Side-chain edits in a nanobody against a BolA family protein

The starting design is a 122-residue nanobody modelled against a bacterial BolA family transcriptional regulator. Its CDR3 loop runs alongside a target strand, while CDR1, CDR2 and part of the framework face a helical surface. Every structure and effect described here is computed, and none is measured.

Target sequence: MNPAEIVSMIQNEIPDAEVHPEGEGCNFKITVLSSEFAGKTMLQQHQRVNKILAPSLASGALHAVTLVTRTPA

Starting nanobody: EVKLVESGGGLVQPGGSLRLSCAASGFTFSKYYMAWYRQTPGKQRDLVADIDTGGNTNYGDSVKGRFTISRDNTKNTVYLQMNSLKPEDTAVYYCTASYELGDELTMWSGSWGQGTQVTVSS

The predicted pose of the binder on its target:
């Protein structure tokens, strides 16, 4: 799975997201910044993105993902 | 090696209850974020419920108030108590594990169980 596909998947569901995938192949660290995360717990933020990525983890298109969520400065 | 085994599925009448279990091995369970997902044929997997390392829970809108996720770190097991079951809850239910370190959450393709079938029908 390439970084552009990861960005597109996340931005399709979170249009204002700033997405920074680091890695290659099927193993990535993904930082997602969005104002929608304001007022949400870390759990809620991570699950919002986990739902988007779950099908790719299930199919094996992604093998390992480390997720970081932030609000924009 | 992470291994997750779901159990407790079956056929139940509408309004009935089931309790799903997910037995975990091959990792330090208390350090892992656990979740239940479900999938109906032809649809993507949907988040049902999740529980963090501190016991904080979150639920999908369609199950809130009816389902309860819990964990027993001494038995390395996560549970999903499903009450007031509806035909719409019919799905294969999957348990997942994710590693939480600080503000990072790591997921693996191999950190999913095999699934357990829940069928709600009269």
């Amino acid at each position: 799975m390439n970084p552009a596909e990861i960005v597109s998947m996340i931005q399709n569901e979170i249009p204002d997201a700033e997405v920074h995938p680091e890695g290659e192949g099927c193993n990535f660290k993904i930082t997602v910044l969005s104002s929608e995360f304001a007022g949400k717990t870390m759990l809620q933020q991570h699950q919002r993105v986990n739902k988007i990525l779950a099908p790719s983890l299930a199919s094996g298109a992604l093998h390992a993902v480390t997720l970081v969520t932030r609000t924009p400065a | 090696e992470v291994k997750l085994v779901e159990s407790g599925g079956g056929l139940v009448q509408p309004g009935g209850s089931l309790r799903l279990s997910c037995a975990a091995s091959g990792f330090t369970f208390s350090k892992y974020y656990m979740a239940w997902y479900r999938q109906t044929p032809g649809k993507q997997r949907d988040l049902v419920a999740d529980i963090d390392t501190g016991g904080n829970t979150n639920y999908g809108d369609s199950v809130k108030g009816r389902f309860t996720i819990s964990r027993d770190n001494t038995k390395n097991t996560v549970y999903l108590q499903m009450n007031s079951l509806k035909p719409e809850d019919t799905a294969v239910y999957y348990c997942t594990a994710s590693y939480e370190l600080g503000d990072e959450l790591t997921m693996w393709s191999g950190s999913w169980g095999q699934g357990t079938q829940v069928t709600v029908s009269s």

Numbering is sequential along each chain and follows no antibody scheme. Binder Leu105, Met107 and Ser109 form backbone hydrogen bonds with target Leu67, Val65 and His63, respectively, while binder Asp103 and Glu104 form salt bridges with target Arg70 and Lys29. On the helical side, binder Tyr33 and Asp50 rest against target Leu43, and binder Tyr37 and Leu47 meet target Gln47. Each candidate is compared with the current lead, initially this design.

Binder Asp50, in CDR2, lies against target Leu43. What does D50G do?

Result: The edit is predicted to be neutral and is not kept. Glycine only grazes target Gln47, whose hydrogen bond passes from binder Tyr37 to binder Asn58. In this setting, the aspartate seems to contribute little.

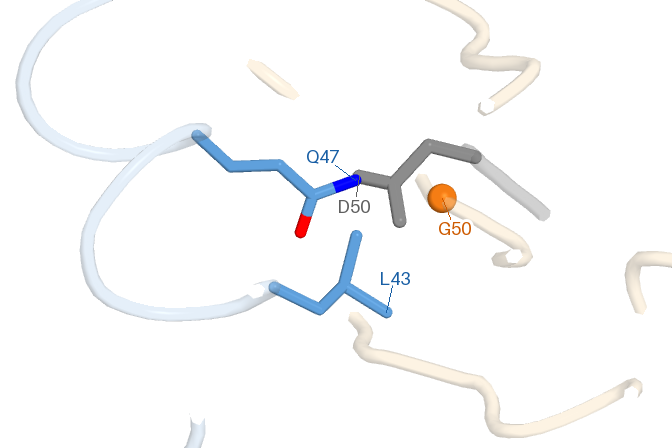
D50G is shown with the old side chain in gray, the new residue in orange, and target Leu43 and Gln47 in blue. Throughout, dashed lines are the polar contacts of just the one model drawn; some don't hold up in repeat predictions, and the text doesn't count them.

Binder Asn58, also in CDR2, has no lasting contact with the target. How does N58L fare?

Result: It is predicted to be strongly beneficial, and this candidate becomes the current lead. Leucine nestles against target Leu43, Gln44 and Gln47, probably burying nonpolar surface on the helix. Binder Tyr33 gains a hydrogen bond to target Asn50, binder Leu47 reaches target Lys51, and binder Asp50 replaces Tyr37 in bonding to target Gln47.

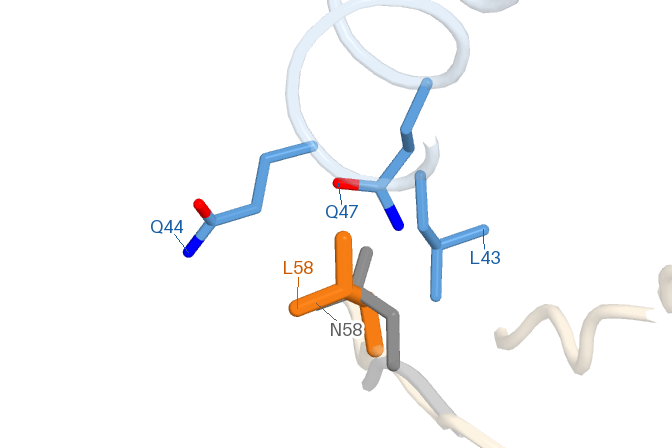
N58L is shown with target Leu43, Gln44 and Gln47.

In CDR3, binder Ser109 touches target Leu57 and hydrogen-bonds to target His63. What follows from S109W?

Result: A strongly deleterious effect is predicted. The tryptophan cannot be placed reliably, so its contacts are unknown. A large ring may simply not fit where the small serine sits.

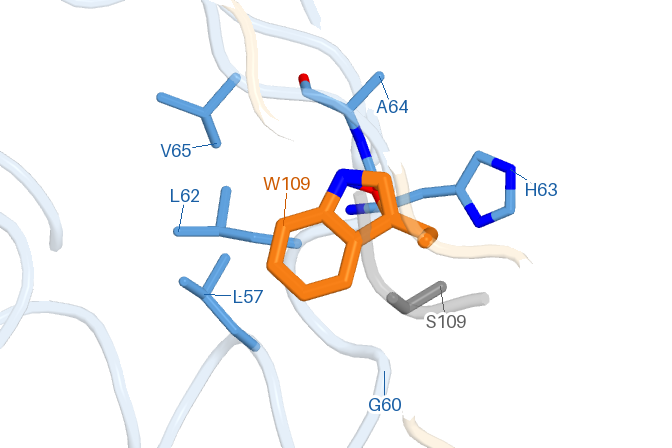
S109W is shown with target Leu57, Gly60, Leu62, His63, Ala64 and Val65.

Binder Gly110, in CDR3, makes no consistent target contact. What is the effect of G110D?

Result: The edit is predicted to be beneficial and joins N58L in the current lead. Aspartate has no regular target partner either, but binder Asp103 gains a backbone hydrogen bond to target His46. Replacing a flexible glycine may steady the loop, though direct contacts do not explain the gain.

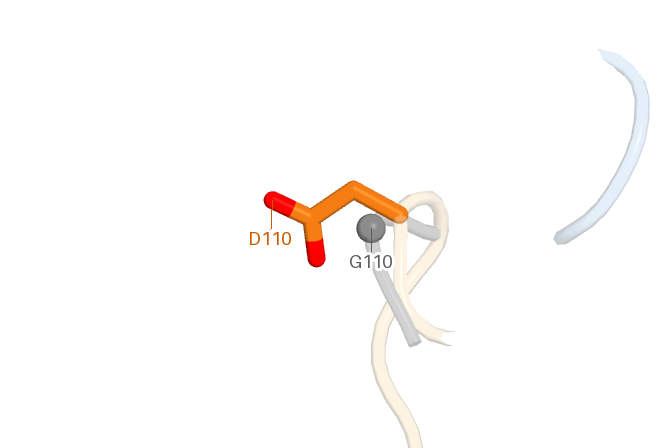
G110D is shown with no target residue near enough to draw.

Binder Trp108, in CDR3, rests on target Ala64. How does W108G compare?

Result: This candidate is predicted to be strongly deleterious. Glycine only brushes target Leu57, His63 and Ala64. Removing the ring probably sacrifices packing and loosens the stretch of backbone that pairs with the target.

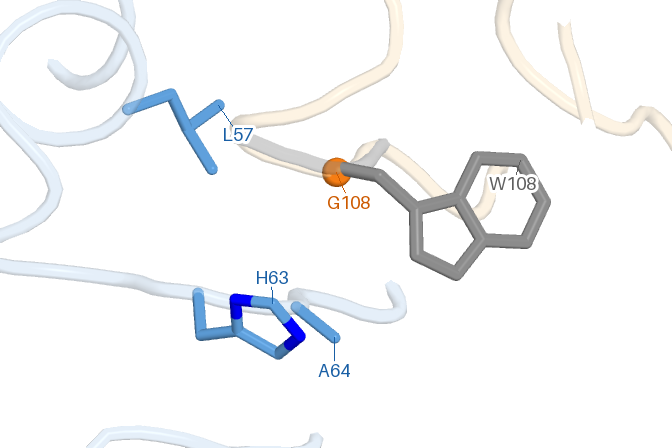
W108G is shown with target Leu57, His63 and Ala64.

Binder Leu105, in CDR3, leans on target His46 and pairs its backbone with target Leu67. What happens with L105Y?

Result: The edit is predicted to be strongly deleterious. Tyrosine keeps those contacts and adds packing against target Asn50 and Leu67. However, binder Asp103 loses its contact with target Met42 and its bond to target His46, and binder Leu47 leaves target Lys51. The ring appears to fit at its neighbors' expense.

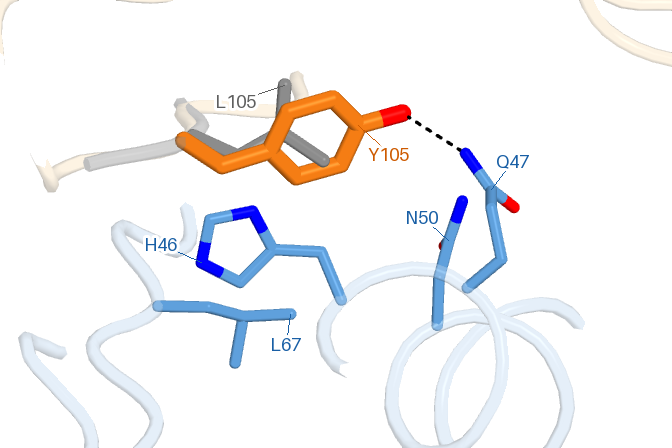
L105Y is shown with target His46, Gln47, Asn50 and Leu67.

Binder Leu58, in CDR2, lies across target Leu43, Gln44 and Gln47. What does L58Y do?

Result: Tyrosine is predicted to be strongly deleterious here. It packs only against target Gln47, and binder Trp112 loses touch with target Ala58. A long, flat ring seems to match this patch less well than branched leucine.

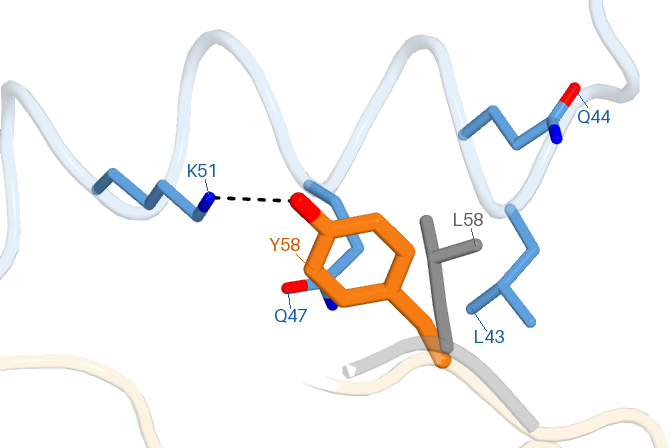
L58Y is shown with target Leu43, Gln44, Gln47 and Lys51.

In CDR3, binder Leu105 meets target His46 and the backbone of target Leu67. How does L105H fare?

Result: It is predicted to be strongly deleterious. Histidine retains those contacts and hydrogen-bonds to target Asn50, but binder Asp103 loses its bond to target His46. Binder Met107 and Trp112 also part from target Leu67 and Ala58. As with tyrosine, a ring probably unsettles the surrounding fit.

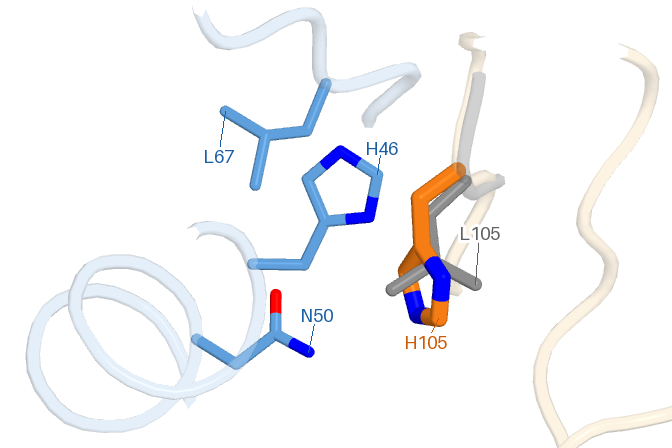
L105H is shown with target His46, Asn50 and Leu67.

Binder Asp52, in CDR2, just skims target Leu43. What comes of D52E?

Result: The edit is predicted to be deleterious. Glutamate sits more firmly against target Leu43, while the bond from binder Asp103 to target His46 disappears. Since the charge is unchanged, the difficulty probably lies in length or shape.

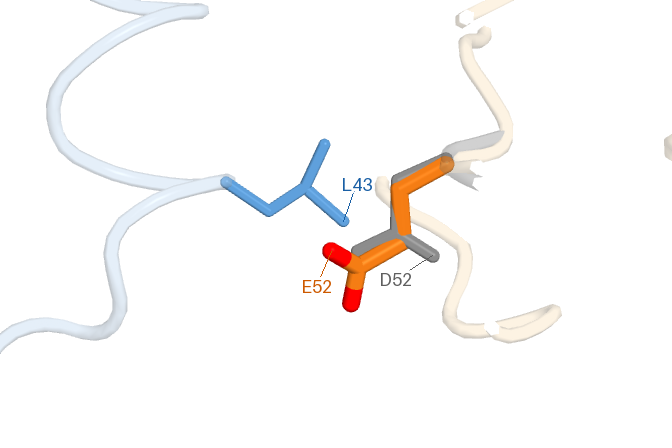
D52E is shown with target Leu43.

Binder Glu104, in CDR3, forms a salt bridge with target Lys29 and lies over target Thr66 and Val68. What does E104A do?

Result: A deleterious effect is predicted. Alanine makes only glancing contact with target His46, Thr66, Leu67 and Val68. The likely cost is the loss of both charge pairing and packing along the strand.

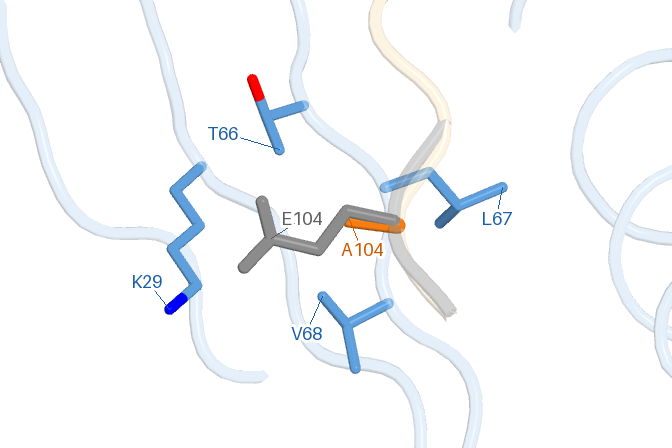
E104A is shown with target Lys29, Thr66, Leu67 and Val68.

In the current lead, binder Asp50 of CDR2 presses against target Gln47 and hydrogen-bonds to it. How does D50S compare?

Result: It is predicted to be strongly deleterious. Serine keeps a hydrogen bond to target Gln47 but loses the packing, and a new salt bridge from binder Asp46 to target Lys51 does not compensate. The neutral D50G edit belongs to the starting design, so aspartate may matter only once it engages target Gln47.

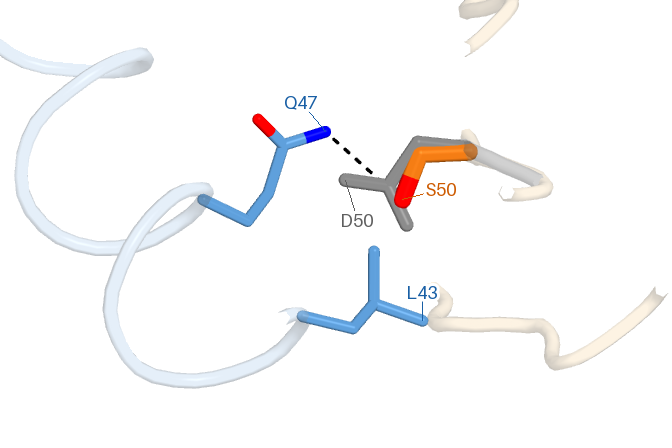
D50S is shown with target Leu43 and Gln47.

Binder Asn56, in CDR2, lightly touches target Leu43. What is the effect of N56D?

Result: This edit is predicted to be neutral, and the current lead stands. Aspartate makes the same faint contact, suggesting that this peripheral site tolerates a charged residue of similar size.

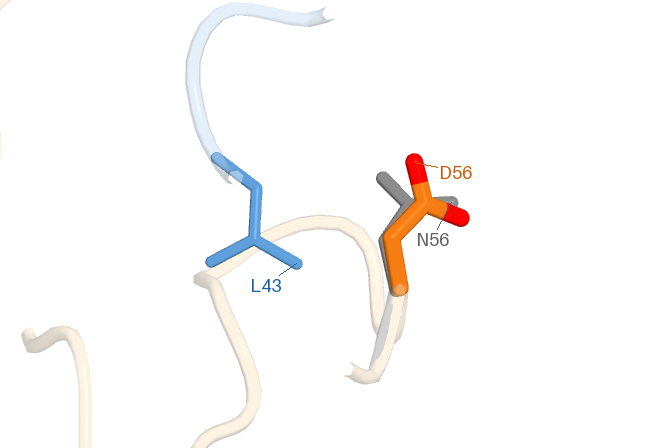
N56D is shown with target Leu43.

Binder Asp52 of CDR2 has only slight contact with target Leu43. What happens with D52F?

Result: Phenylalanine is predicted to be strongly deleterious. It and binder Asn56 both settle against target Leu43, while binder Tyr33 loses its place there. The new ring may displace a more useful contact.

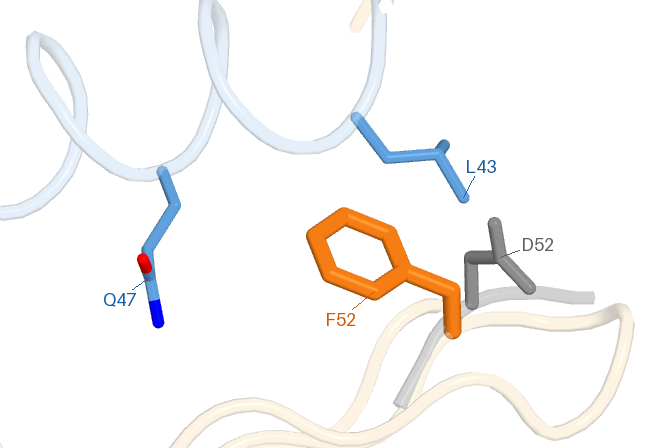
D52F is shown with target Leu43 and Gln47.

Binder Leu58 of CDR2 contacts target Leu43, Gln44 and Gln47. What follows from L58N?

Result: Returning to the starting residue is predicted to be strongly deleterious. Asparagine retains packing only with target Gln47, as tyrosine does. This supports the idea that the patch suits leucine's shape and nonpolar character.

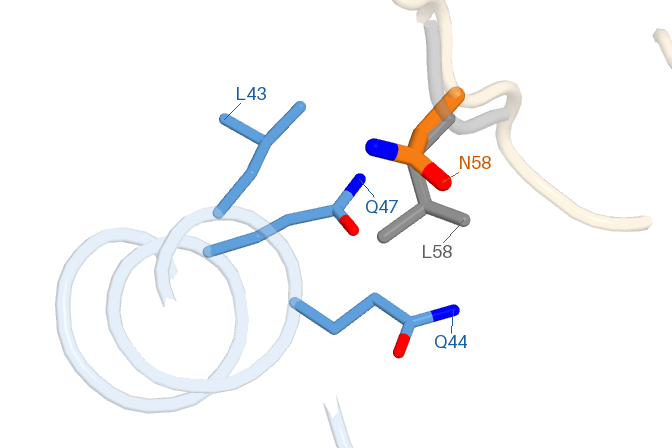
L58N is shown with target Leu43, Gln44 and Gln47.

Binder Leu105 of CDR3 sits against target His46, its backbone bonded to target Leu67. What does L105W do?

Result: A strongly deleterious effect is predicted. Tryptophan keeps the backbone bond and spreads over target Leu43, His46 and Asn50. Binder Asp103 loses its contact with target Met42 and its bond to target His46, and binder Met107 leaves target Leu67. Every ring tried here costs that Asp103 bond, which suggests that rings distort the loop.

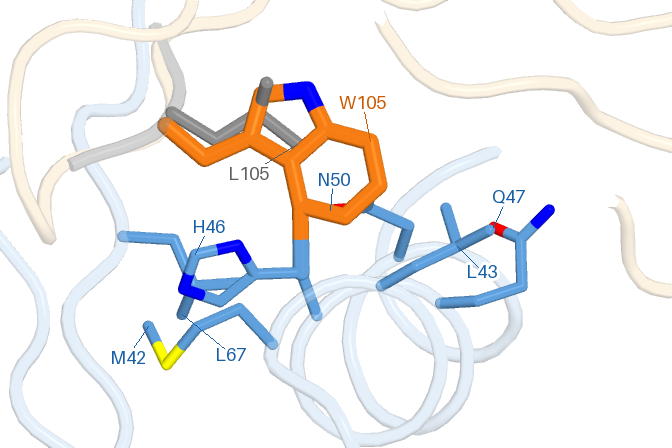
L105W is shown with target Met42, Leu43, His46, Gln47, Asn50 and Leu67.

Binder Met107, in CDR3, lies among target Asn50, Leu57, Val65 and Leu67, with a backbone bond to Val65. How does M107F fare?

Result: The edit is predicted to be strongly deleterious. Phenylalanine keeps the backbone bond but no longer packs against target Val65. Binder Asp103 loses its bond to target His46, and binder Trp112 leaves target Ala58. Flexible methionine probably follows this surface better than a rigid ring can.

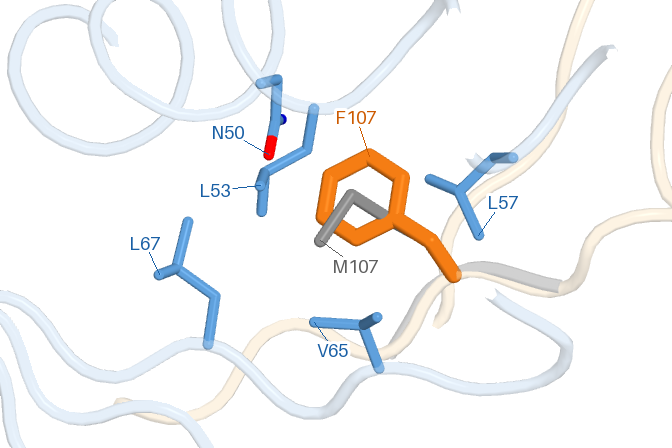
M107F is shown with target Asn50, Leu53, Leu57, Val65 and Leu67.

In CDR2, binder Asp52 grazes target Leu43. What comes of D52T?

Result: Threonine is predicted to be strongly deleterious. It packs against target Leu43, and binder Asp103 loses its bond to target His46. Every replacement tried here adds local packing yet fares worse. Aspartate's short, charged side chain may suit the loop, but the contacts do not settle why.

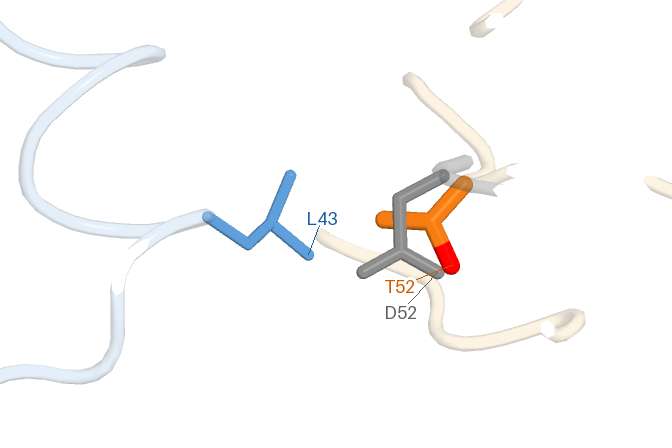
D52T is shown with target Leu43.

Binder Thr106, in CDR3, hydrogen-bonds to target Thr66. What is the effect of T106I?

Result: The edit is predicted to be beneficial and is kept in the current lead. Isoleucine gives up the hydrogen bond and only brushes target Val65 and Thr66, so the contacts do not explain the gain. It may preserve the extended backbone that beta-branched residues favor while leaving no hydroxyl to strip of water.

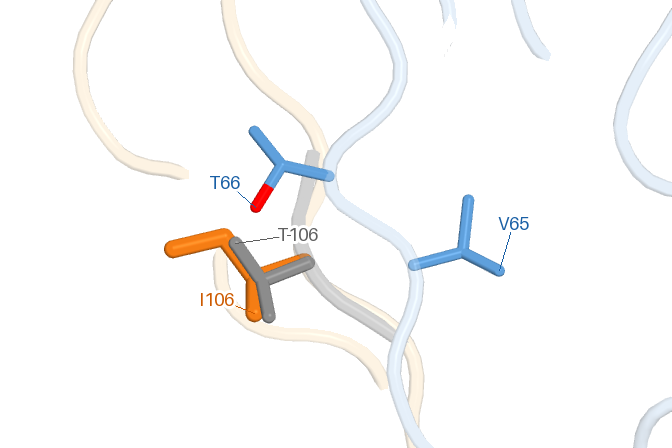
T106I is shown with target Val65 and Thr66.

The best candidate overall is N58L/T106I/G110D. Together these edits are predicted to be strongly beneficial relative to the start, and the interface is modelled with confidence.

Final nanobody: EVKLVESGGGLVQPGGSLRLSCAASGFTFSKYYMAWYRQTPGKQRDLVADIDTGGNTLYGDSVKGRFTISRDNTKNTVYLQMNSLKPEDTAVYYCTASYELGDELIMWSDSWGQGTQVTVSS

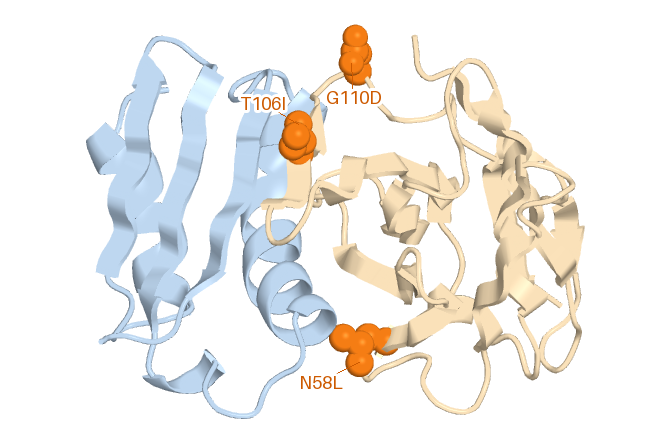
The final complex is shown with the target in pale blue, the binder in pale orange, and the N58L/T106I/G110D side chains as orange spheres.

Against this target, the predictions favor a CDR3 that pairs its backbone with target His63, Val65 and Leu67. On the binder, that stretch does best with leucine at 105, flexible methionine at 107, bulky tryptophan at 108 and small, polar serine at 109, with acidic Asp103 and Glu104 facing target Arg70 and Lys29. Binder Ile106 and Asp110 are also favored, though they make little or no direct contact.

On the helical side, the predictions favor binder Leu58 across target Leu43, Gln44 and Gln47, accompanied by aspartates at binder positions 50 and 52. They argue against rings at binder positions 52, 58, 105, 107 and 109, and against trimming binder Glu104 or Trp108. Extra contact at one position is a poor guide by itself, because it often comes with losses elsewhere in the interface.